Side-chain changes in an antibody Fv against a Microvirgula STAS domain protein

The target is a STAS domain-containing protein from Microvirgula, or possibly one domain of it: MRSWPPRAVPDMSERLALPTRVTLADSAALLRTLTPAVARDDCVLDWSAVESADSSALALVFGLQRAATAAGRQLTLTALPNGLATLAQLYGVEHFVSQAD

The starting antibody Fv is: VH: DVQLQESGPSLVKPSQTLSLTCSVTGDSIDVKWDSWIRKFPGNRLEYMGYVWYGGLTDYNPSLKSRISITRDTSKNQYYLDLNSVTTEDTATYYCANYYMAYWGQGTLVTVSA VL: DIVLTQSPATLSVTPGNSVSLSCRASQSVGDSLHWYQQKSHESPRLLIKYASTRVSGIPSRFSGSGSGTDFTLSINSVETEDFGMYFCQQWRRGELTFGGGTKLEIK

In silico complex, binder last:
């Protein structure tokens, strides 16, 4: 097999918009619902509509990152709420929530 | 293919409850959310709210005291109830998916004595 | 509230010419700005998502640009089927609003 240049971001990245609330009550269902999408394609998880999130939202991100990695896919984030970004930084896990350009 | 279809009465009297059904076909992620949007005379669009398949709802604050969006997951149907209607609620009502990429055909509801 | 102001309210154009429609947000919405077309007696149709991404099946004469507060929908070489209403829509931090619309009509 011919070698390829360093892997580029696919032109067909799937943009997945989250609902307005990402909290403990629904994070497990969101994980189950979104896992097939992040395993199928490189995705950008879009937080722009989110108004309310709790710490379970980090668990959602970690679960989706694991699923993407296991499938050889990239998952990036955009428009992450400041409170959640701060929490990730505080716990030293900001590299798991890096954002798309 | 994802398809959405609104159904319900076309005429409702003031002070009554407007009740509409959105029937959805398809099994993509897009069918797990039902949004309701209305278009007033004069072409103004207003987002009303959504319900997620798992029961999560969010409503436009201007309607929060009068609106209920519910679902029957066994039928892939979503329901809009708008209480205490007035003539100002006369509009074409649409259901759509979460991303509003798929819309129903719309149903005109007139509120008139 | 995030208000979307569309201008002009009415735009008259001869088919074959190009037009630009403006949407201005009262606060930054990043790229979470979407464009819809609605012809008489039809449902809205999503044209552009996330400011600049054309939806599959939408003709290439439609394009979107902008970010933050200032957004433009461009129609290169308007065709007779393009006349109708155009709306912008945003959904940022739990607030979902539509612009007032631009009517594109034949000159």
């Amino acid at each position: 097999m011919r070698s390829w240049p360093p892997r580029a971001v696919p032109d067909m990245s799937e943009r997945l918009a989250l609902p307005t609330r990402v909290t403990l009550a629904d994070s497990a269902a969101l994980l189950r619902t979104l896992t097939p999408a992040v395993a199928r394609d490189d995705c950008v998880l879009d937080w722009s509509a989110v108004e309310s999130a709790d710490s379970s939202a980090l668990a959602l991100v970690f679960g989706l990152q694991r699923a993407a990695t296991a499938a050889g896919r990239q998952l990036t984030l955009t428009a992450l709420p400041n409170g959640l970004a701060t929490l990730a930084q505080l716990y030293g896990v900001e590299h798991f929530v890096s954002q798309a350009d | 293919d994802v398809q959405l279809q609104e159904s319900g009465p076309s005429l409702v009297k003031p002070s009554q409850t407007l009740s509409l059904t959105c029937s959805v076909t398809g099994d993509s992620i897009d069918v797990k959310w039902d949004s309701w949007i209305r278009k007033f005379p004069g072409n103004r669009l207003e987002y009303m709210g959504y319900v997620w398949y798992g029961g999560l709802t969010d409503y436009n604050p201007s309607l929060k005291s009068r609106i209920s969006i519910t679902r029957d997951t066994s039928k892939n149907q979503y329901y809009l109830d708008l209480n205490s209607v007035t003539t100002e609620d006369t509009a074409t009502y649409y259901c759509a998916n979460y991303y509003m990429a798929y819309w129903g055909q719309g149903t005109l509801v007139t509120v008139s004595a | 509230d995030i208000v979307l102001t569309q201008s002009p309210a009415t735009l008259s154009v001869t088919p074959g010419n190009s037009v630009s429609l403006s949407c201005r947000a009262s606060q930054s919405v990043g790229d979470s700005l979407h464009w819809y077309q609605q012809k008489s007696h039809e449902s809205p149709r999503l044209l552009i998502k996330y400011a600049s991404t054309r939806v599959s099946g939408i003709p290439s004469r439609f394009s979107g640009s902008g970010s933050g507060t200032d957004f433009t929908l461009s129609i290169n070489s308007v065709e007779t089927e393009d006349f109708g209403m155009y709306f912008c829509q945003q959904w940022r931090r739990g607030e979902l609003t539509f612009g007032g619309g631009t009517k594109l009509e034949i000159k």

Numbering runs sequentially along each chain rather than following an antibody scheme. Antibody residues are labelled VH or VL, and all others belong to the target. Every structure and binding effect described here is a prediction, and none has been measured.

The site includes a strand and loop running from Arg15 to Arg21, a helix bearing Leu30 and Thr33, and the stretch from Asp46 to Glu51, with Ala79 and Pro81 nearby. VH covers the helix and the segment around Pro19, while VL faces mainly Arg15 and the region around Ser48. Each candidate is built on, and compared with, the best design so far, called the incumbent.

The first candidate changes VH aspartate 58 to glycine. This CDR-H2 residue lies close to Glu51, which is also negatively charged. The candidate is predicted to bind more weakly, and the starting design stays. No reliable complex emerges to explain why. Glycine removes the like charge, but it also gives up all side-chain interactions and loosens the backbone, which may cost more than the repulsion does.

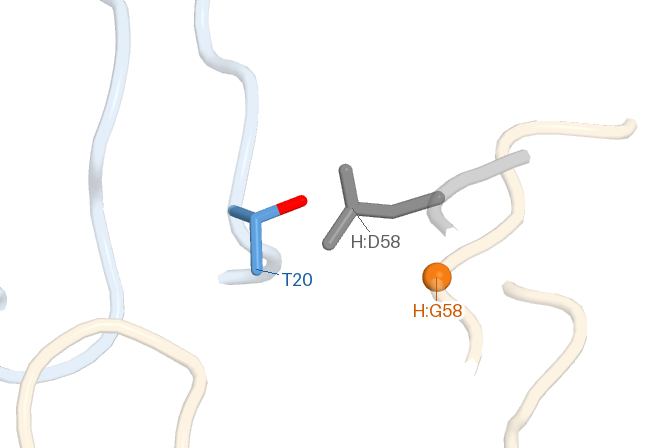
VH aspartate 58 to glycine near Thr20, with the old side chain gray, the new one orange and target residues blue. The close-ups each come from a single predicted structure, whose polar contacts are dashed; the discussion ignores those that don't recur across predictions.

In CDR-H1, VH tryptophan 33 to tyrosine replaces a large ring that only grazes Pro19. Predicted affinity is higher, and this becomes the incumbent. VH Tyr33 packs against Pro19 and hydrogen bonds to the backbone of Ala17, so a slimmer ring with a hydroxyl seems to suit a spot where nonpolar surface adjoins exposed backbone.

The whole Fv also shifts, which may contribute. VH Asp30 gains a salt bridge with Arg40, VL Arg92 meets Ser48, and VH Asp58 moves away from Glu51. In exchange, VL Trp91 loses touch with Thr20, and VL Arg93 gives up one of its hydrogen bonds to the Ser48 backbone.

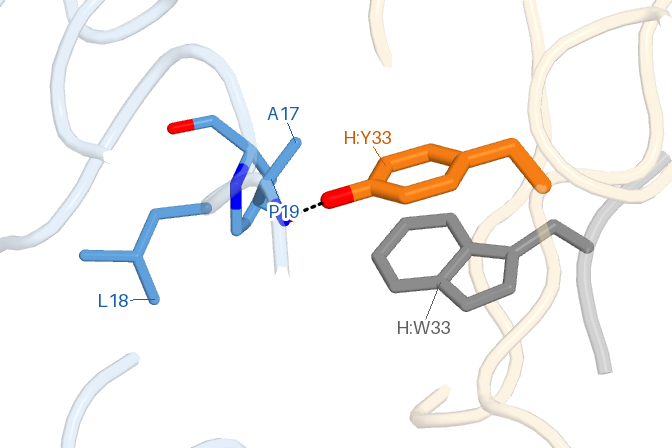
VH tryptophan 33 to tyrosine, with Ala17, Leu18 and Pro19.

Next comes VL tryptophan 91 to histidine, at a CDR-L3 position that rests on Ala49. Predicted binding is sharply reduced, and the change is dropped. The complex cannot be modelled with confidence, but the smaller, more polar histidine probably covers this nonpolar spot poorly.

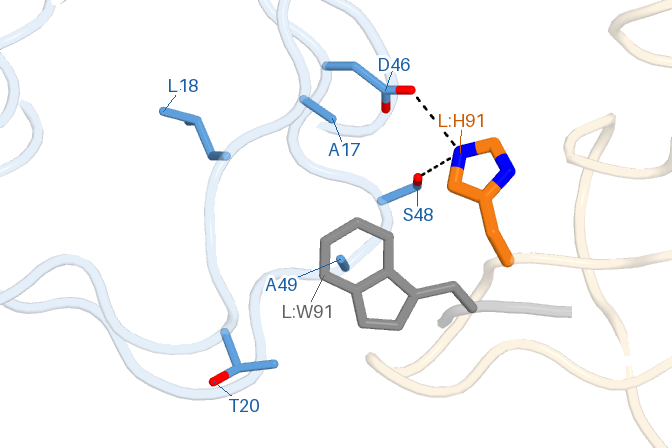
VL tryptophan 91 to histidine, among residues including Thr20, Ser48 and Ala49.

Another candidate combines VH valine 31 to alanine with VL tyrosine 50 to serine. The valine touches Leu34 on the helix, and the tyrosine, in CDR-L2, lies against Arg15. The pair ranks far worse and is discarded, with no dependable placement on the target. Both changes shrink a packing side chain, so either could be responsible.

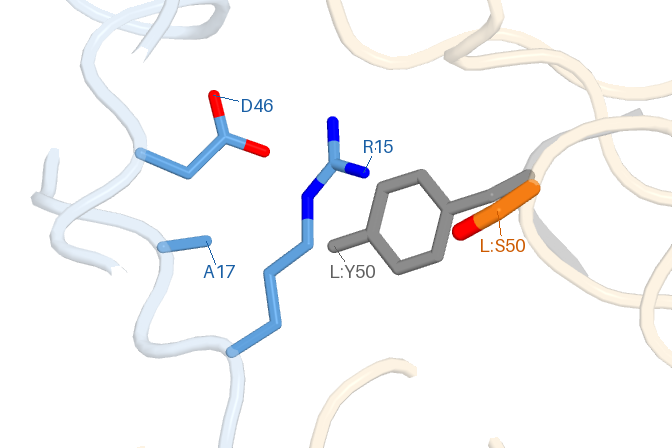
VL tyrosine 50 to serine, with Arg15, Ala17 and Asp46.

VH tyrosine 53 to arginine alters a CDR-H2 ring that sits against Thr33. This is predicted to be very harmful, so the tyrosine stays. The binding geometry becomes uncertain. A flexible, charged chain is plausibly a poor substitute for a flat ring on this uncharged part of the helix.

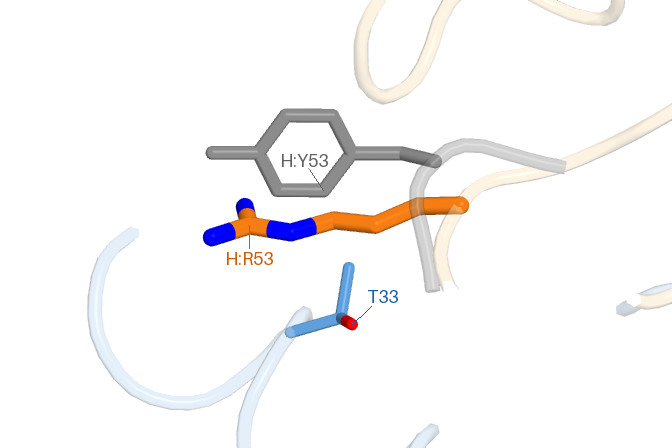
VH tyrosine 53 to arginine beside Thr33.

VH isoleucine 29 to glutamine is then paired with VL tyrosine 50 to lysine. In the incumbent, these residues pack against Arg40 and Arg15, respectively. Predicted affinity is much lower, no convincing complex forms, and neither change is kept. Lysine would put positive charge beside Arg15, and glutamine makes a greasy contact polar, but their effects cannot be separated.

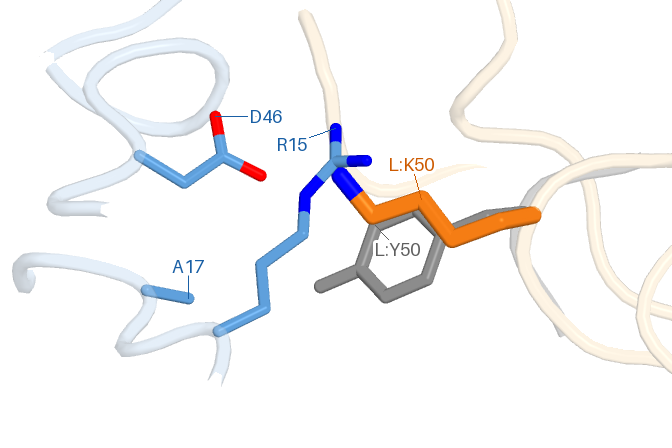
VL tyrosine 50 to lysine, with Arg15, Ala17 and Asp46.

VH valine 31 to isoleucine adds one carbon to the side chain touching Leu34. Predicted binding is essentially unchanged, and the incumbent stands. The isoleucine still meets Leu34, although the Fv settles differently. There appears to be room for the extra bulk but little reward for it.

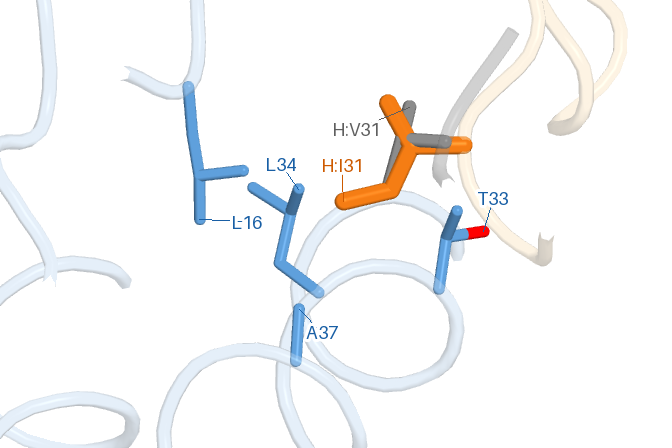
VH valine 31 to isoleucine, facing Leu16, Thr33, Leu34 and Ala37.

The following candidate makes two changes, VH isoleucine 29 to leucine and VL tyrosine 50 to leucine, again at the contacts with Arg40 and Arg15. It is predicted to bind far more weakly and is set aside. No trustworthy structure results. Both replacements are hydrophobic, which suggests that at least one position needs a particular shape as well as nonpolar surface.

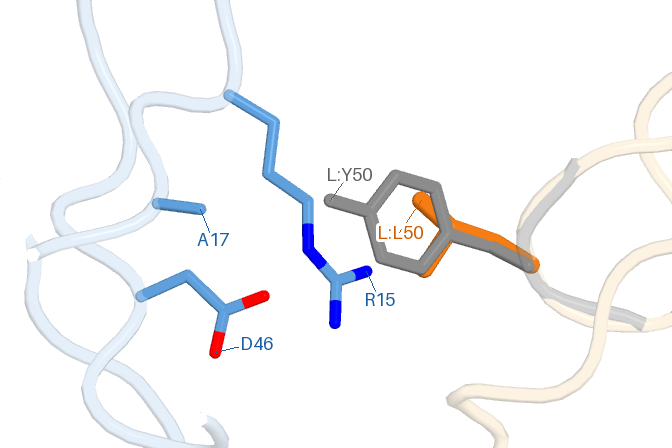
VL tyrosine 50 to leucine, with Arg15, Ala17 and Asp46.

VL tyrosine 50 to glutamate, made alone, swaps the ring against Arg15 for an opposite charge. It ranks much worse, leaving the incumbent in place. The modelled complex is too uncertain to support a salt bridge, and nearby Asp46 might repel the glutamate. With serine, lysine and leucine also appearing in poorly ranked candidates, the simplest inference is that Arg15 favors an aromatic face to lie against. Only this candidate isolates the position, however.

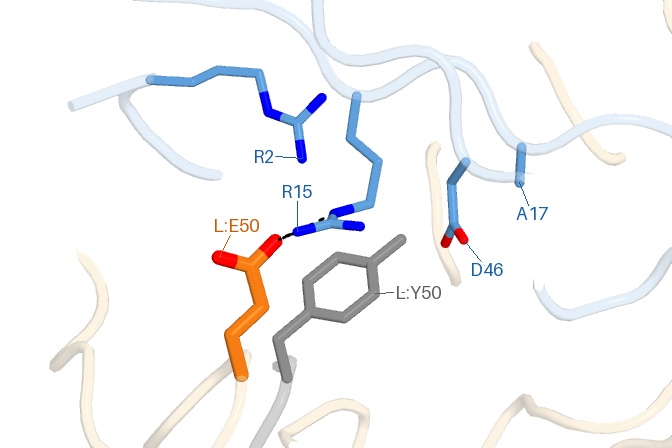
VL tyrosine 50 to glutamate, with Arg2, Arg15, Ala17 and Asp46.

VH alanine 101 to threonine changes a CDR-H3 residue that has no consistent contact with the target. Predicted binding is greatly reduced, and the alanine is retained. The Fv has no well-defined placement, and contacts do not explain the loss. A branched side chain might disturb this short loop or its packing against VL.

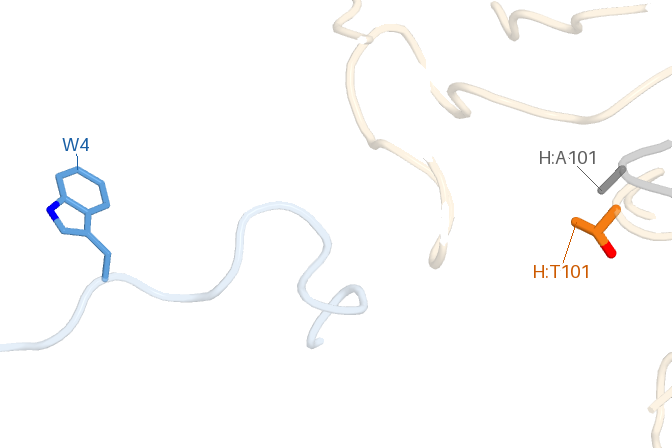
VH alanine 101 to threonine, shown with Trp4.

VH tyrosine 99 to tryptophan comes together with VL aspartate 31 to serine. The CDR-H3 tyrosine packs on Ala17 and hydrogen bonds to its backbone, while the CDR-L1 aspartate forms a salt bridge with Arg15. The combination is predicted to be severely harmful and is not kept. It yields no credible complex. Tryptophan may be too bulky, the lost charge pair may matter, or both.

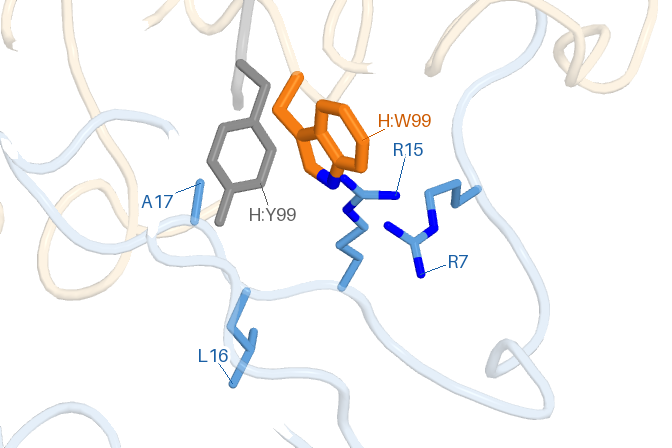
VH tyrosine 99 to tryptophan, with Arg7, Arg15, Leu16 and Ala17.

VL tryptophan 91 to tyrosine puts a different aromatic group at the Ala49 contact. Predicted affinity is far lower, so the tryptophan remains. As with histidine, the model cannot settle on a binding arrangement. Both results suggest that this position needs the breadth of tryptophan's fused rings, whether to cover the target or to support CDR-L3.

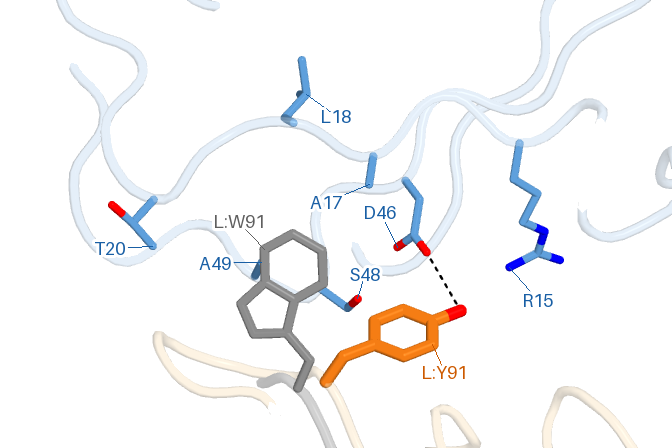
VL tryptophan 91 to tyrosine, among residues including Leu18, Thr20 and Ala49.

Further along that loop, VL arginine 93 to phenylalanine replaces a residue whose backbone hydrogen bonds to the backbone of Ser48. The candidate ranks far worse and is rejected, again without a reliable structure. Phenylalanine could in principle keep that bond, so the side chain probably matters. In the starting design the arginine also bonds to the backbone at Trp47 and Ala79, and a phenyl ring has no donors to offer such sites.

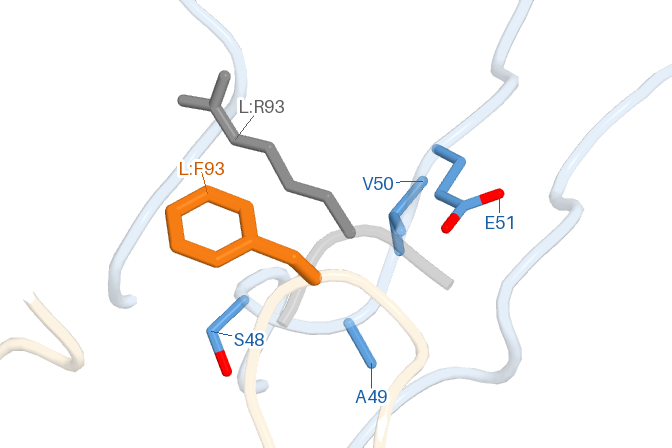
VL arginine 93 to phenylalanine beside Ser48, Ala49, Val50 and Glu51.

Two conservative changes follow, VH aspartate 30 to glutamate and VH tyrosine 99 to phenylalanine. The aspartate pairs with Arg40 but also lies near the like-charged Glu14, and the tyrosine bonds to the Ala17 backbone. Together they are predicted to be harmless but no improvement, so the incumbent holds. The Fv shifts, the salt bridge and hydrogen bond disappear, and both new residues touch Met12, with the phenylalanine still on Ala17. VH Ala101 and VL Val55 reach Pro10, and VL Lys49 bonds to the Asp11 backbone. These contacts near the target's N terminus may offset the losses.

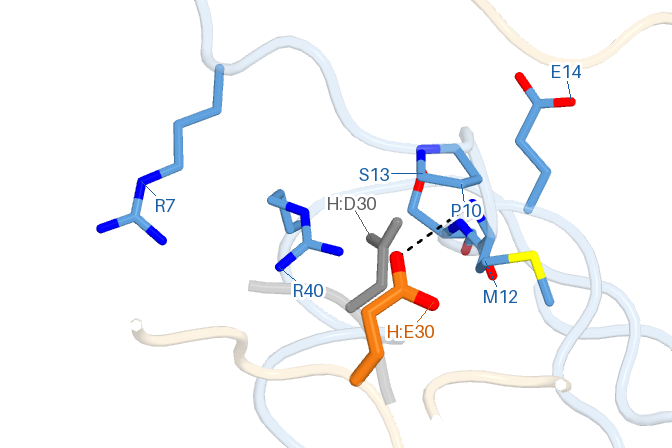
VH aspartate 30 to glutamate, with residues including Met12, Glu14 and Arg40.

VL arginine 92 to tyrosine changes a CDR-L3 residue that leans on Ser48. The candidate is predicted to bind more tightly and takes over as incumbent. The tyrosine keeps the same contact, and the gains appear next door: VL Arg93 regains hydrogen bonds to the backbone of Ser48 and Ala79, along with packing on Pro81. A stiffer, neutral neighbor may help seat that arginine.

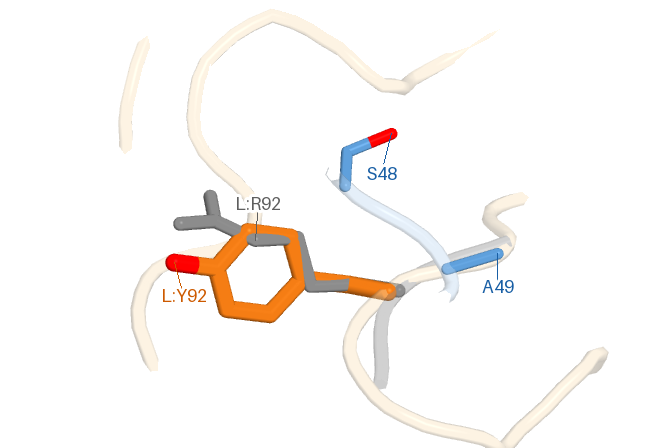
VL arginine 92 to tyrosine, with Ser48 and Ala49.

VH leucine 56 to isoleucine is combined with VH tyrosine 99 to proline. The CDR-H2 leucine touches Pro19, Asp26 and Leu30, and the tyrosine still packs and hydrogen bonds at Ala17. Predicted binding is improved, and both changes are carried forward. The isoleucine keeps Asp26 and Leu30 but leaves Pro19, which VL Trp91 now reaches. The proline makes no lasting contact with the target. It may stiffen CDR-H3, or the isoleucine may fit the helix better, and neither can be credited alone. The tyrosine's hydrogen bond is apparently dispensable in this setting.

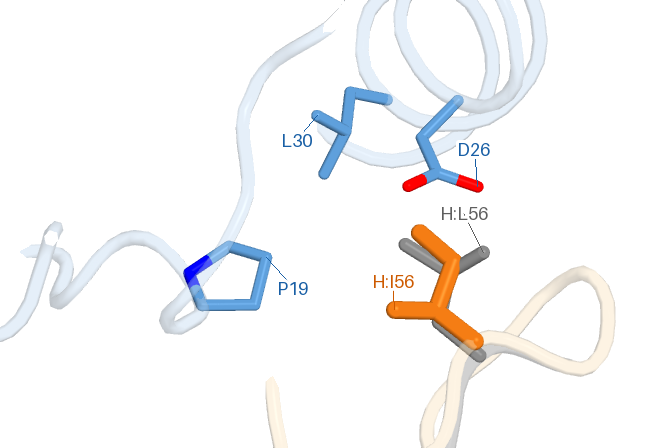
VH leucine 56 to isoleucine, with Pro19, Asp26 and Leu30.

That candidate is the best overall, carrying VH Tyr33, VH Ile56, VH Pro99 and VL Tyr92. It ranks far better than the start, although its predicted interface is only moderately confident. Its sequence is: VH: DVQLQESGPSLVKPSQTLSLTCSVTGDSIDVKYDSWIRKFPGNRLEYMGYVWYGGITDYNPSLKSRISITRDTSKNQYYLDLNSVTTEDTATYYCANYPMAYWGQGTLVTVSA VL: DIVLTQSPATLSVTPGNSVSLSCRASQSVGDSLHWYQQKSHESPRLLIKYASTRVSGIPSRFSGSGSGTDFTLSINSVETEDFGMYFCQQWYRGELTFGGGTKLEIK

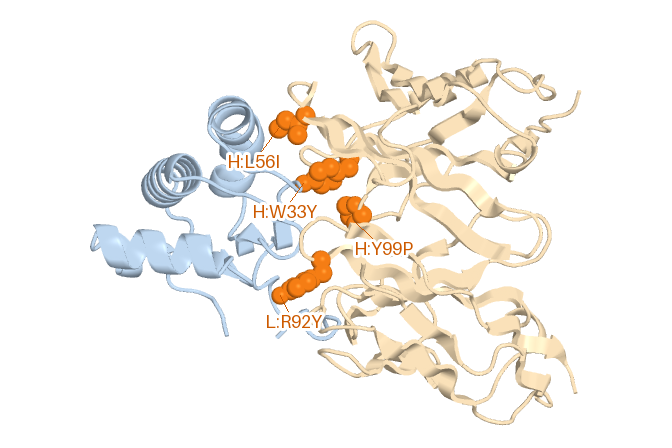
The final complex, with the target pale blue, the Fv pale orange and the side chains that differ from the start as orange spheres.

For this target, the predictions favor nonpolar packing across Pro19 and the helix face of Leu30, Thr33 and Leu34. That comes from aromatic VH Trp52 and VH Tyr53, branched aliphatic residues at VH 31 and VH 56, and VH Tyr33, which also bonds to the Ala17 backbone. On the VL side, they favor tyrosine at 50 against Arg15, tryptophan at 91 over Pro19 and Ala49, tyrosine at 92 on Ser48, and arginine at 93 to engage the backbone of Trp47, Ser48 and Ala79.

Around this core, acidic residues meet the target's arginines in the final model: VL Asp31 with Arg15, VH Asp30 with Arg40, and VH Asp58 with Arg21 as well as Thr20. Of these, only VH Asp58 is changed in isolation, and the predictions favor keeping it. They argue against a smaller ring at VL 91, charged replacements for VL Tyr50 or VH Tyr53, phenylalanine at VL 93 and threonine at VH 101, whereas VH 99 can do without a target contact altogether.